Client: My target is an RNA polymerase sigma factor from Pedobacter: MTTDQFNLQVYAHASALKSYAYKFTNNLDDADDLVQDTMMKAIRYYDKFEQGTNFKGWLFVIMKNTFINNYRKTVKVQAVVSQEEEISSSQLMSSSTRNQAEGAFAMADIKKALDKLPTAYSVPFIRYVEGYKYEEIAAELSIPLGTVKTRIHQARELLKKQLQVYKQKFN

The starting minibinder is: MKKTFEELKKEVYAVLDVLDEDNPEEKLETLIYMYLAYKAMKRLGFDPKDIKEFIDEAYSRYFD

A model of the two together, with the target as the first chain:
Amino acid sequence: MTTDQFNLQVYAHASALKSYAYKFTNNLDDADDLVQDTMMKAIRYYDKFEQGTNFKGWLFVIMKNTFINNYRKTVKVQAVVSQEEEISSSQLMSSSTRNQAEGAFAMADIKKALDKLPTAYSVPFIRYVEGYKYEEIAAELSIPLGTVKTRIHQARELLKKQLQVYKQKFN
Amino acid sequence: MKKTFEELKKEVYAVLDVLDEDNPEEKLETLIYMYLAYKAMKRLGFDPKDIKEFIDEAYSRYFD
């Protein structure tokens, strides 16, 4: 497929992309911005599309990833692992009462799993989940980009082990 | 900066929905983001009862 044919195919889906973008943004101007960003990324990375697969689905994945990057930072989560303190984690959070606050049990299990990780792994992973790019994490931590990627991968694998009680939900 | 709890919930659900749909094999990030949102809501001083209700609802939505 030539670059011109690929670009035409991307433009042919602009209406579908706009409808899909609106589901996230609830604002037509923001939806247009998201569509434009999505189309630019699709054109820039056309070599990553595997022919014979769902082209429209591939575009939607790019749009979702673009949306995630824009909105993860909205939560403003400052997971200061070394700093956050003791005041909140070591104080007497009354231990689990019984019964089925399954969400609350999950939050406690996640906290324990993150606390068991070396900070060299947990800090870059938390930043990544917060929506920071690899380059931003590398700059913040003063480590090479490749090290950031490796540590995030290793953190993910370790957390999957620590959270095996949820294994069926991880596929 | 003056987001209400309901506005913040809506934004968190939007991210969680995308994380959950985009990568069903990687539900770990969905779960961790839910935890980070939970911590943020506590740090922002929202009512613990409202936070608990949100977390239980969100967990049920993606993991039940």
């Amino acid at each position: 497929m030539t670059t011109d044919q690929f670009n035409l195919q991307v433009y042919a889906h602009a209406s579908a992309l706009k409808s899909y973008a609106y589901k996230f943004t609830n604002n037509l101007d923001d939806a247009d911005d998201l569509v434009q960003d999505t189309m630019m990324k699709a054109i820039r990375y056309y070599d990553k599309f595997e022919q014979g697969t769902n082209f429209k689905g591939w575009l939607f994945v790019i749009m979702k990833n673009t949306f995630i990057n824009n909105y993860r930072k909205t939560v403003k989560v400052q997971a200061v692992v070394s700093q956050e303190e003791e005041i909140s984690s070591s104080q007497l959070m009354s231990s689990s009462t019984r019964n089925q606050a399954e969400g609350a049990f999950a939050m406690a299990d996640i906290k324990k799993a993150l606390d068991k990780l070396p900070t060299a792994y947990s800090v870059p992973f938390i930043r990544y989940v917060e929506g920071y790019k690899y380059e931003e994490i590398a700059a913040e931590l003063s480590i090479p980009l490749g090290t950031v990627k490796t540590r995030i991968h290793q953190a993910r694998e370790l957390l999957k082990k620590q959270l095996q009680v949820y294994k069926q939900k991880f596929n | 900066m003056k987001k209400t709890f309901e506005e913040l919930k809506k934004e968190v659900y939007a991210v969680l929905d995308v994380l959950d749909e985009d990568n069903p094999e990687e539900k770990l990030e969905t779960l961790i983001y839910m935890y980070l949102a939970y911590k943020a809501m506590k740090r922002l001083g929202f009512d613990p009862k409202d936070i608990k209700e949100f977390i239980d609802e969100a967990y049920s939505r993606y993991f039940d």

How does it sit?

Consultant: Its first helix lies against target Phe67 and Tyr71, its second covers a hydrophobic surface including Met107 and Val129, and its third reaches Tyr166. All structures and outcomes here are computed, not measured.

Client: What about alanine in place of both binder Val12 and Val18?

Consultant: Val12 has no steady contact, while Val18 rests on target Phe24, Lys64, Phe67 and Ile68. The modelled interaction is essentially unchanged, so the start remains the running best. The alanines only graze the target, suggesting Val18's packing is dispensable here.

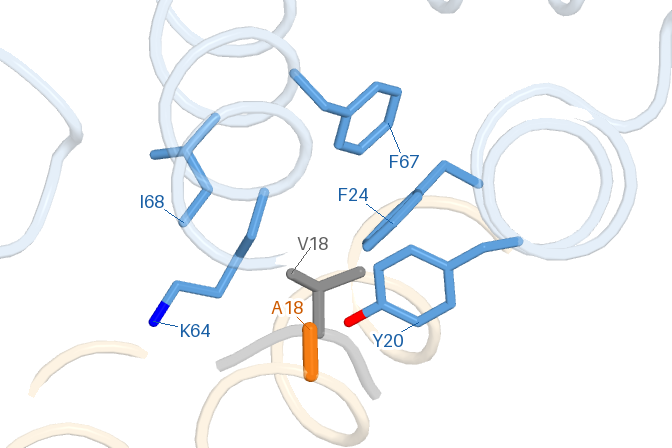
Alanine replaces binder Val18 near target Phe24 and Lys64, with the old side chain gray, the new orange and target residues blue. Throughout, dashed lines are the polar contacts of just the one model drawn; only those that persist from model to model count as bonds in the text.

Client: And glycine in place of Glu21, arginine in place of Leu31 and proline in place of Ile55?

Consultant: Glu21 skims the target, Leu31 contacts its Ile110, and Ile55 its Met107. By the model, this design is far less likely to bind. No reliable pose emerges; a buried charge or disrupted helices could be responsible.

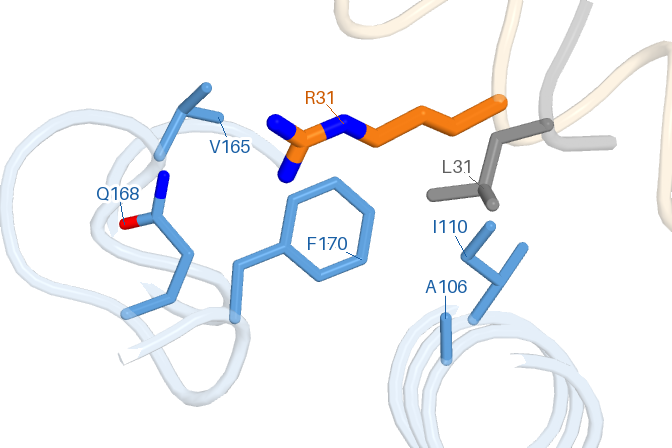
Arginine replaces binder Leu31 near target Ile110.

Client: Glutamate in place of Asp22, isoleucine in place of Leu28 and phenylalanine in place of Tyr33?

Consultant: On the target, Asp22 touches Lys64; Leu28 touches Arg156, Leu159 and Phe170; Tyr33 touches Arg72 and Val129. The modelled interaction gets stronger, making this the running best. In a shifted pose, Glu22 forms a salt bridge with target Lys64, Ile28 trades Phe170 for Phe125 and Lys160, and Phe33 trades Arg72 for Tyr71. Longer acidic reach and better hydrophobic fit may both contribute.

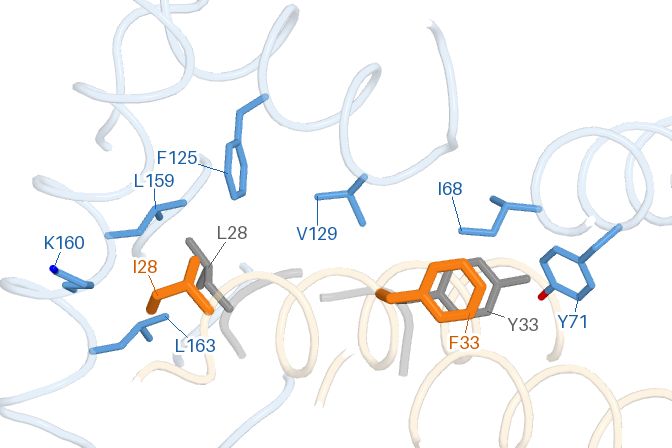
Isoleucine and phenylalanine replace binder Leu28 and Tyr33 near target Leu159 and Tyr71.

Client: Building on that, isoleucine in place of Val15 and aspartate in place of Glu29?

Consultant: Val15 now touches target Phe67 and Ile68, while Glu29 contacts Phe125 and pairs with Arg156. Binding becomes more likely, by the model, and both substitutions join the running best. Ile15 adds target Tyr71, and Asp29 keeps both partners. Extra hydrophobic bulk and a shorter acid may each fit more snugly.

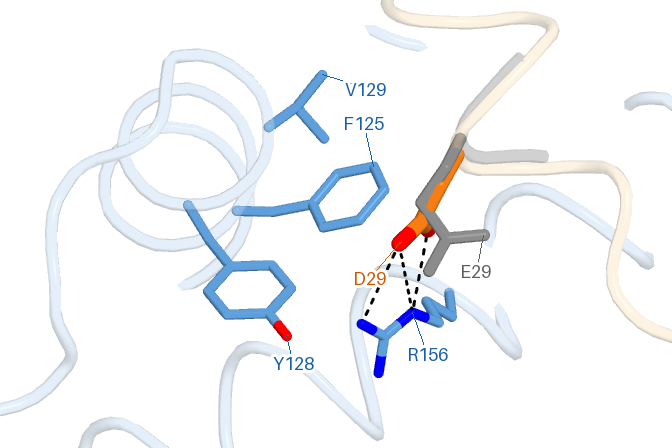
Aspartate replaces binder Glu29 near target Phe125 and Arg156.

Client: Tryptophan in place of Phe33 and arginine in place of Ala37?

Consultant: Phe33 lies against target Tyr71 and Val129, and Ala37 brushes Tyr71. The modelled interaction weakens. The pose moves, Trp33 loses target Tyr71, and Arg37 finds no steady partner, suggesting too little room for these larger side chains.

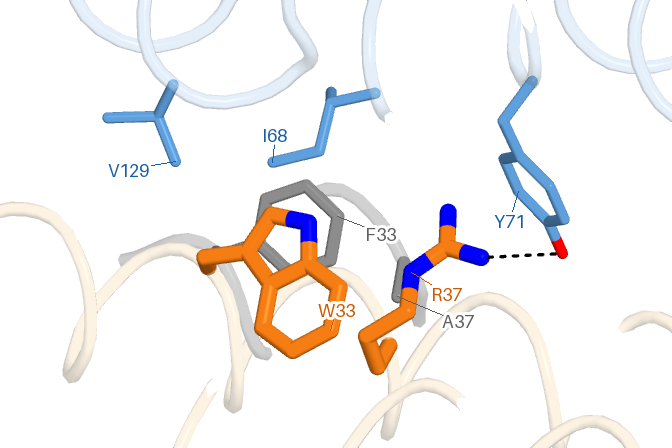
Tryptophan and arginine replace binder Phe33 and Ala37 near target Tyr71 and Val129.

Client: Glutamine in place of Asn23 and asparagine in place of Asp64?

Consultant: Asn23 lacks a steady partner, and Asp64 sits near the similarly charged target Glu102. Predicted binding stays level, so neither substitution is kept. Gln23 grazes target Arg156 and Asn64 grazes Lys169. Any repulsion at the binder's tip seems minor.

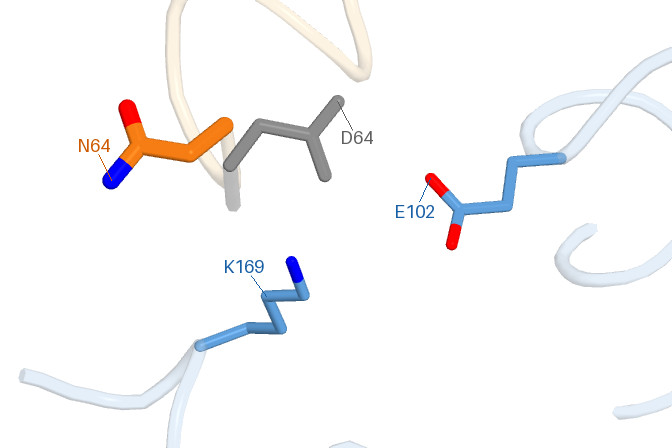
Asparagine replaces binder Asp64 near target Glu102 and Lys169.

Client: How about arginine in place of Glu22 and tryptophan in place of Glu26?

Consultant: These acids pair with target Lys64 and Lys160, respectively. The model makes this design less likely to bind. Arg22 has no lasting contact, and Trp26 leans on target Tyr128 and Arg156, probably a poor exchange for the salt bridges.

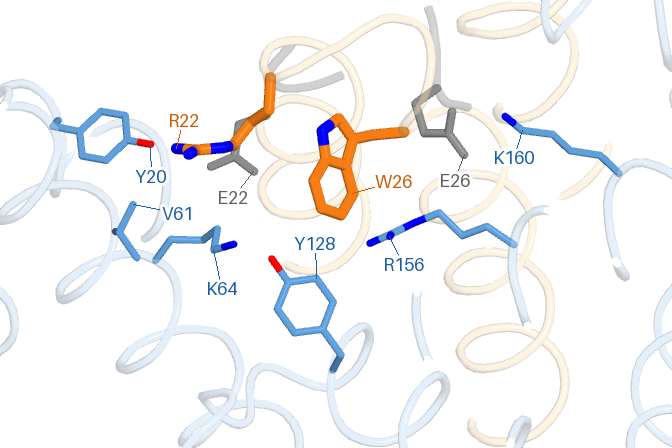
Arginine and tryptophan replace binder Glu22 and Glu26 near target Lys64 and Lys160.

Client: Glutamine in place of Leu19, tyrosine in place of Ile55 and methionine in place of Asp64?

Consultant: On the target, Leu19 brushes Lys64, Ile55 contacts Gly103 and Met107, and Asp64 neighbors Glu102. The modelled interaction holds steady, and the running best stands. Tyr55 hydrogen-bonds to the backbone of target Phe105, while the other two make little contact. Gains and losses elsewhere may cancel.

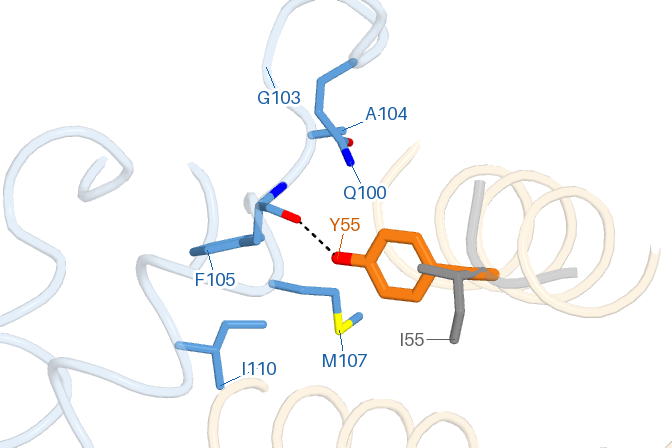
Tyrosine replaces binder Ile55 near target Phe105 and Met107.

Client: What if tyrosine in place of Ile55 comes with arginine in place of Lys2 and lysine in place of Leu8?

Consultant: Ile55 starts as before, Lys2 touches target Gln78 and Val81, and Leu8 touches Tyr71. The modelled interaction gets weaker. Tyr55 makes the same hydrogen bond, but the pose shifts and Arg2 and Lys8 largely disengage. Since the tyrosine is tolerated in another design, those two are likelier causes.

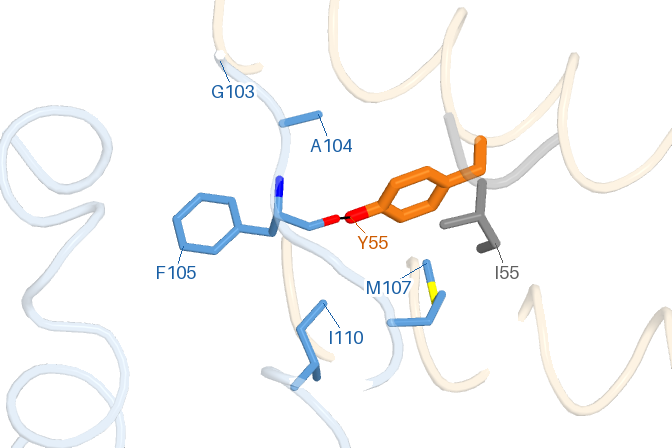
Tyrosine replaces binder Ile55 near target Gly103, Phe105 and Met107.

Client: Alanine in place of Glu11, aspartate in place of Glu22 and asparagine in place of Asp29?

Consultant: Glu11 rests on target Phe67, while Glu22 and Asp29 pair with target Lys64 and Arg156. Binding is far less likely, by the model. Ala11 scarcely reaches the target, and Asp22 keeps its salt bridge. Neutral Asn29 loses its bridge, and binder Glu26 switches from target Lys160 to Arg156. That disrupted charge pairing plausibly contributes.

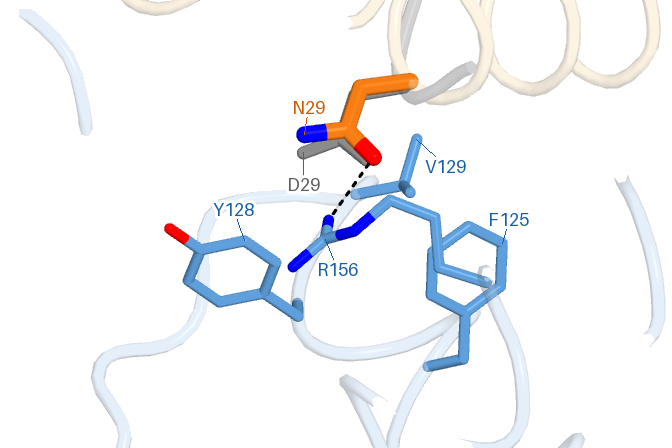
Asparagine replaces binder Asp29 near target Val129 and Arg156.

Client: Proline in place of Lys2, leucine in place of Ile28 and phenylalanine in place of Tyr35?

Consultant: On the target, Lys2 meets Gln78 and Val81; Ile28 meets Arg156, Leu159 and Lys160; Tyr35 meets Met107, Ile110, Lys111 and Leu114. The modelled interaction comes out weaker. Phe35 keeps those partners, but Pro2 loses target Val81 and Leu28 repacks, perhaps unsettling binder Ile32, which loses target Leu114 and Leu159.

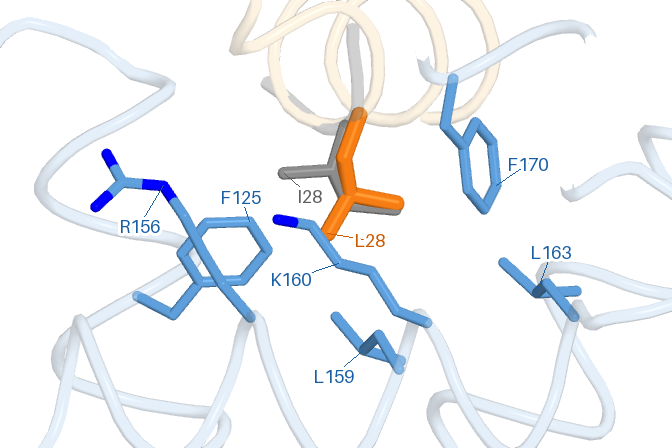
Leucine replaces binder Ile28 near target Phe125 and Leu159.

Client: Phenylalanine in place of Lys3, tyrosine in place of Glu22 and valine in place of Tyr35?

Consultant: Lys3 engages target Thr74 and Gln78, Glu22 pairs with Lys64, and Tyr35 covers the patch just described. The modelled interaction gets much weaker. The pose shifts, and although Phe3 adds packing, Tyr22 leaves target Lys64 for Phe60, and Val35 misses Lys111 and Leu114. Lost charge and lost reach probably both matter.

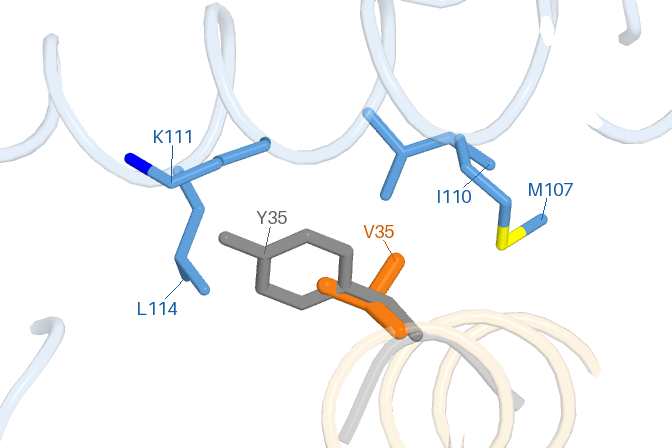
Valine replaces binder Tyr35 near target Met107, Lys111 and Leu114.

Client: Glycine in place of Leu19, arginine in place of Glu26 and asparagine in place of Tyr38?

Consultant: Leu19 grazes target Lys64, Glu26 pairs with Lys160, and Tyr38 covers Met107. This design is less likely to bind, by the model. Asn38 keeps its partner, and Gly19 has none. Arg26 hydrogen-bonds to target Tyr128 but sits beside positive Arg156. Repulsion, or glycine loosening the helix, could explain the decline.

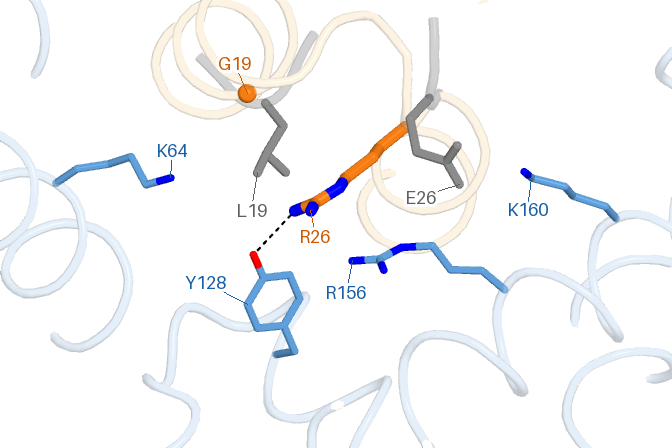
Glycine and arginine replace binder Leu19 and Glu26 near target Lys64 and Arg156.

Client: Phenylalanine in place of both Leu8 and Tyr59?

Consultant: Leu8 touches target Tyr71, and Tyr59 touches Glu102, Gly103, Ala106 and Tyr166. Predicted binding is about the same, so neither is carried forward. Phe8 adds target Val75 and Gln78, while Phe59 trades Glu102 and Gly103 for Phe170. Both sites seem to accept alternative hydrophobic packing.

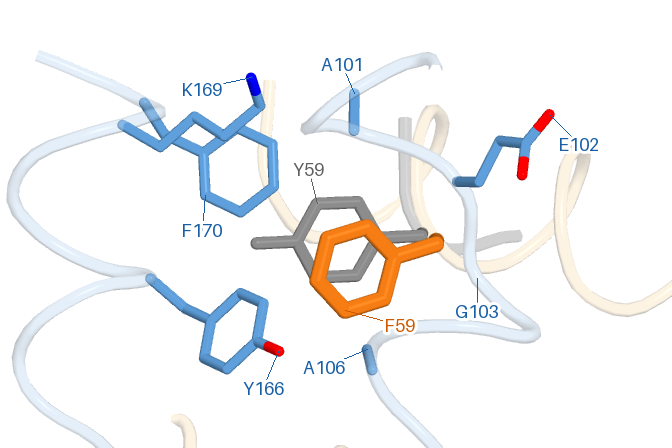
Phenylalanine replaces binder Tyr59 near target Tyr166 and Phe170.

Client: Glycine in place of Lys3 and valine in place of Glu22?

Consultant: Lys3 touches target Thr74 and makes a backbone hydrogen bond with Gln78; Glu22 pairs with Lys64. A weaker modelled interaction follows. The pose moves, Gly3 disengages, and Val22 settles on target Phe60. Losing either polar anchor could account for it.

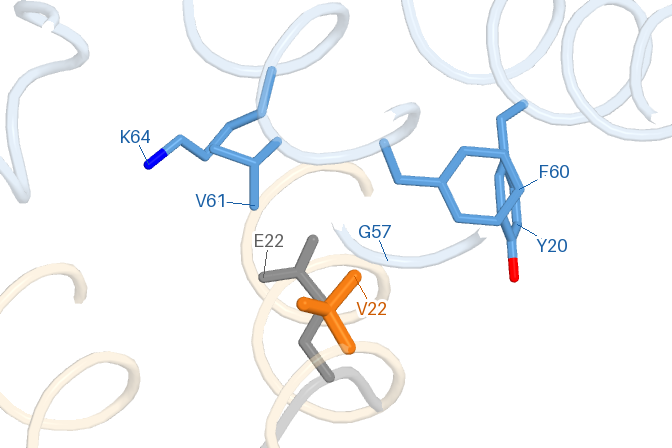
Valine replaces binder Glu22 near target Phe60 and Lys64.

Client: Isoleucine in place of Lys42 and glutamate in place of Leu44?

Consultant: Lys42 contacts target Glu86, and Leu44 contacts Gln78 and Ala79. By the model, binding becomes less likely. Ile42 moves to target Glu85 and Ile87, and Glu44 loses Ala79. A more negative binder may suit this acidic stretch poorly.

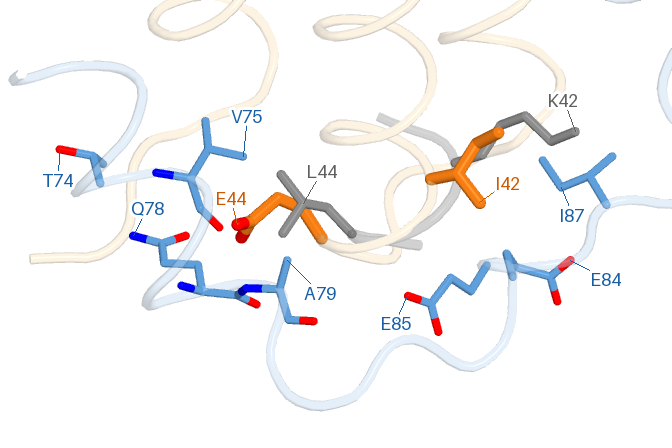
Isoleucine and glutamate replace binder Lys42 and Leu44 near target Gln78, Glu85 and Ile87.

Client: Which design is best overall?

Consultant: The one carrying Ile15, Glu22, Ile28, Asp29 and Phe33: MKKTFEELKKEVYAILDVLDEENPEEKIDTLIFMYLAYKAMKRLGFDPKDIKEFIDEAYSRYFD

Its interface is confidently predicted, and the modelled interaction is far stronger than at the start.

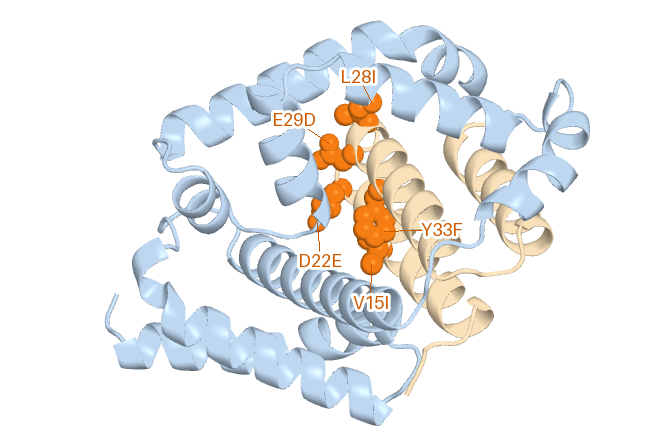
The whole final complex has the target pale blue, the binder pale orange and substituted side chains as orange spheres.

Client: So what does this target want?

Consultant: The predictions favor a hydrophobic face edged with acids. Binder Ile15 and Phe33 meet the patch around target Tyr71. Binder Ile28, Leu31, Ile32 and Leu36 cover the surface spanning target Ile110, Val129 and Leu159, with an aromatic ring at binder position 35 reaching target Leu114. Binder Glu22, Glu26 and Asp29 pair with target Lys64, Lys160 and Arg156, respectively.

The predictions disfavor neutralizing or reversing those acids, putting charges at hydrophobic positions 8, 31 or 44, crowding positions 33 and 37, shrinking position 35, and placing glycine or proline within helices. Because the substitutions come in groups, each individual preference remains an inference.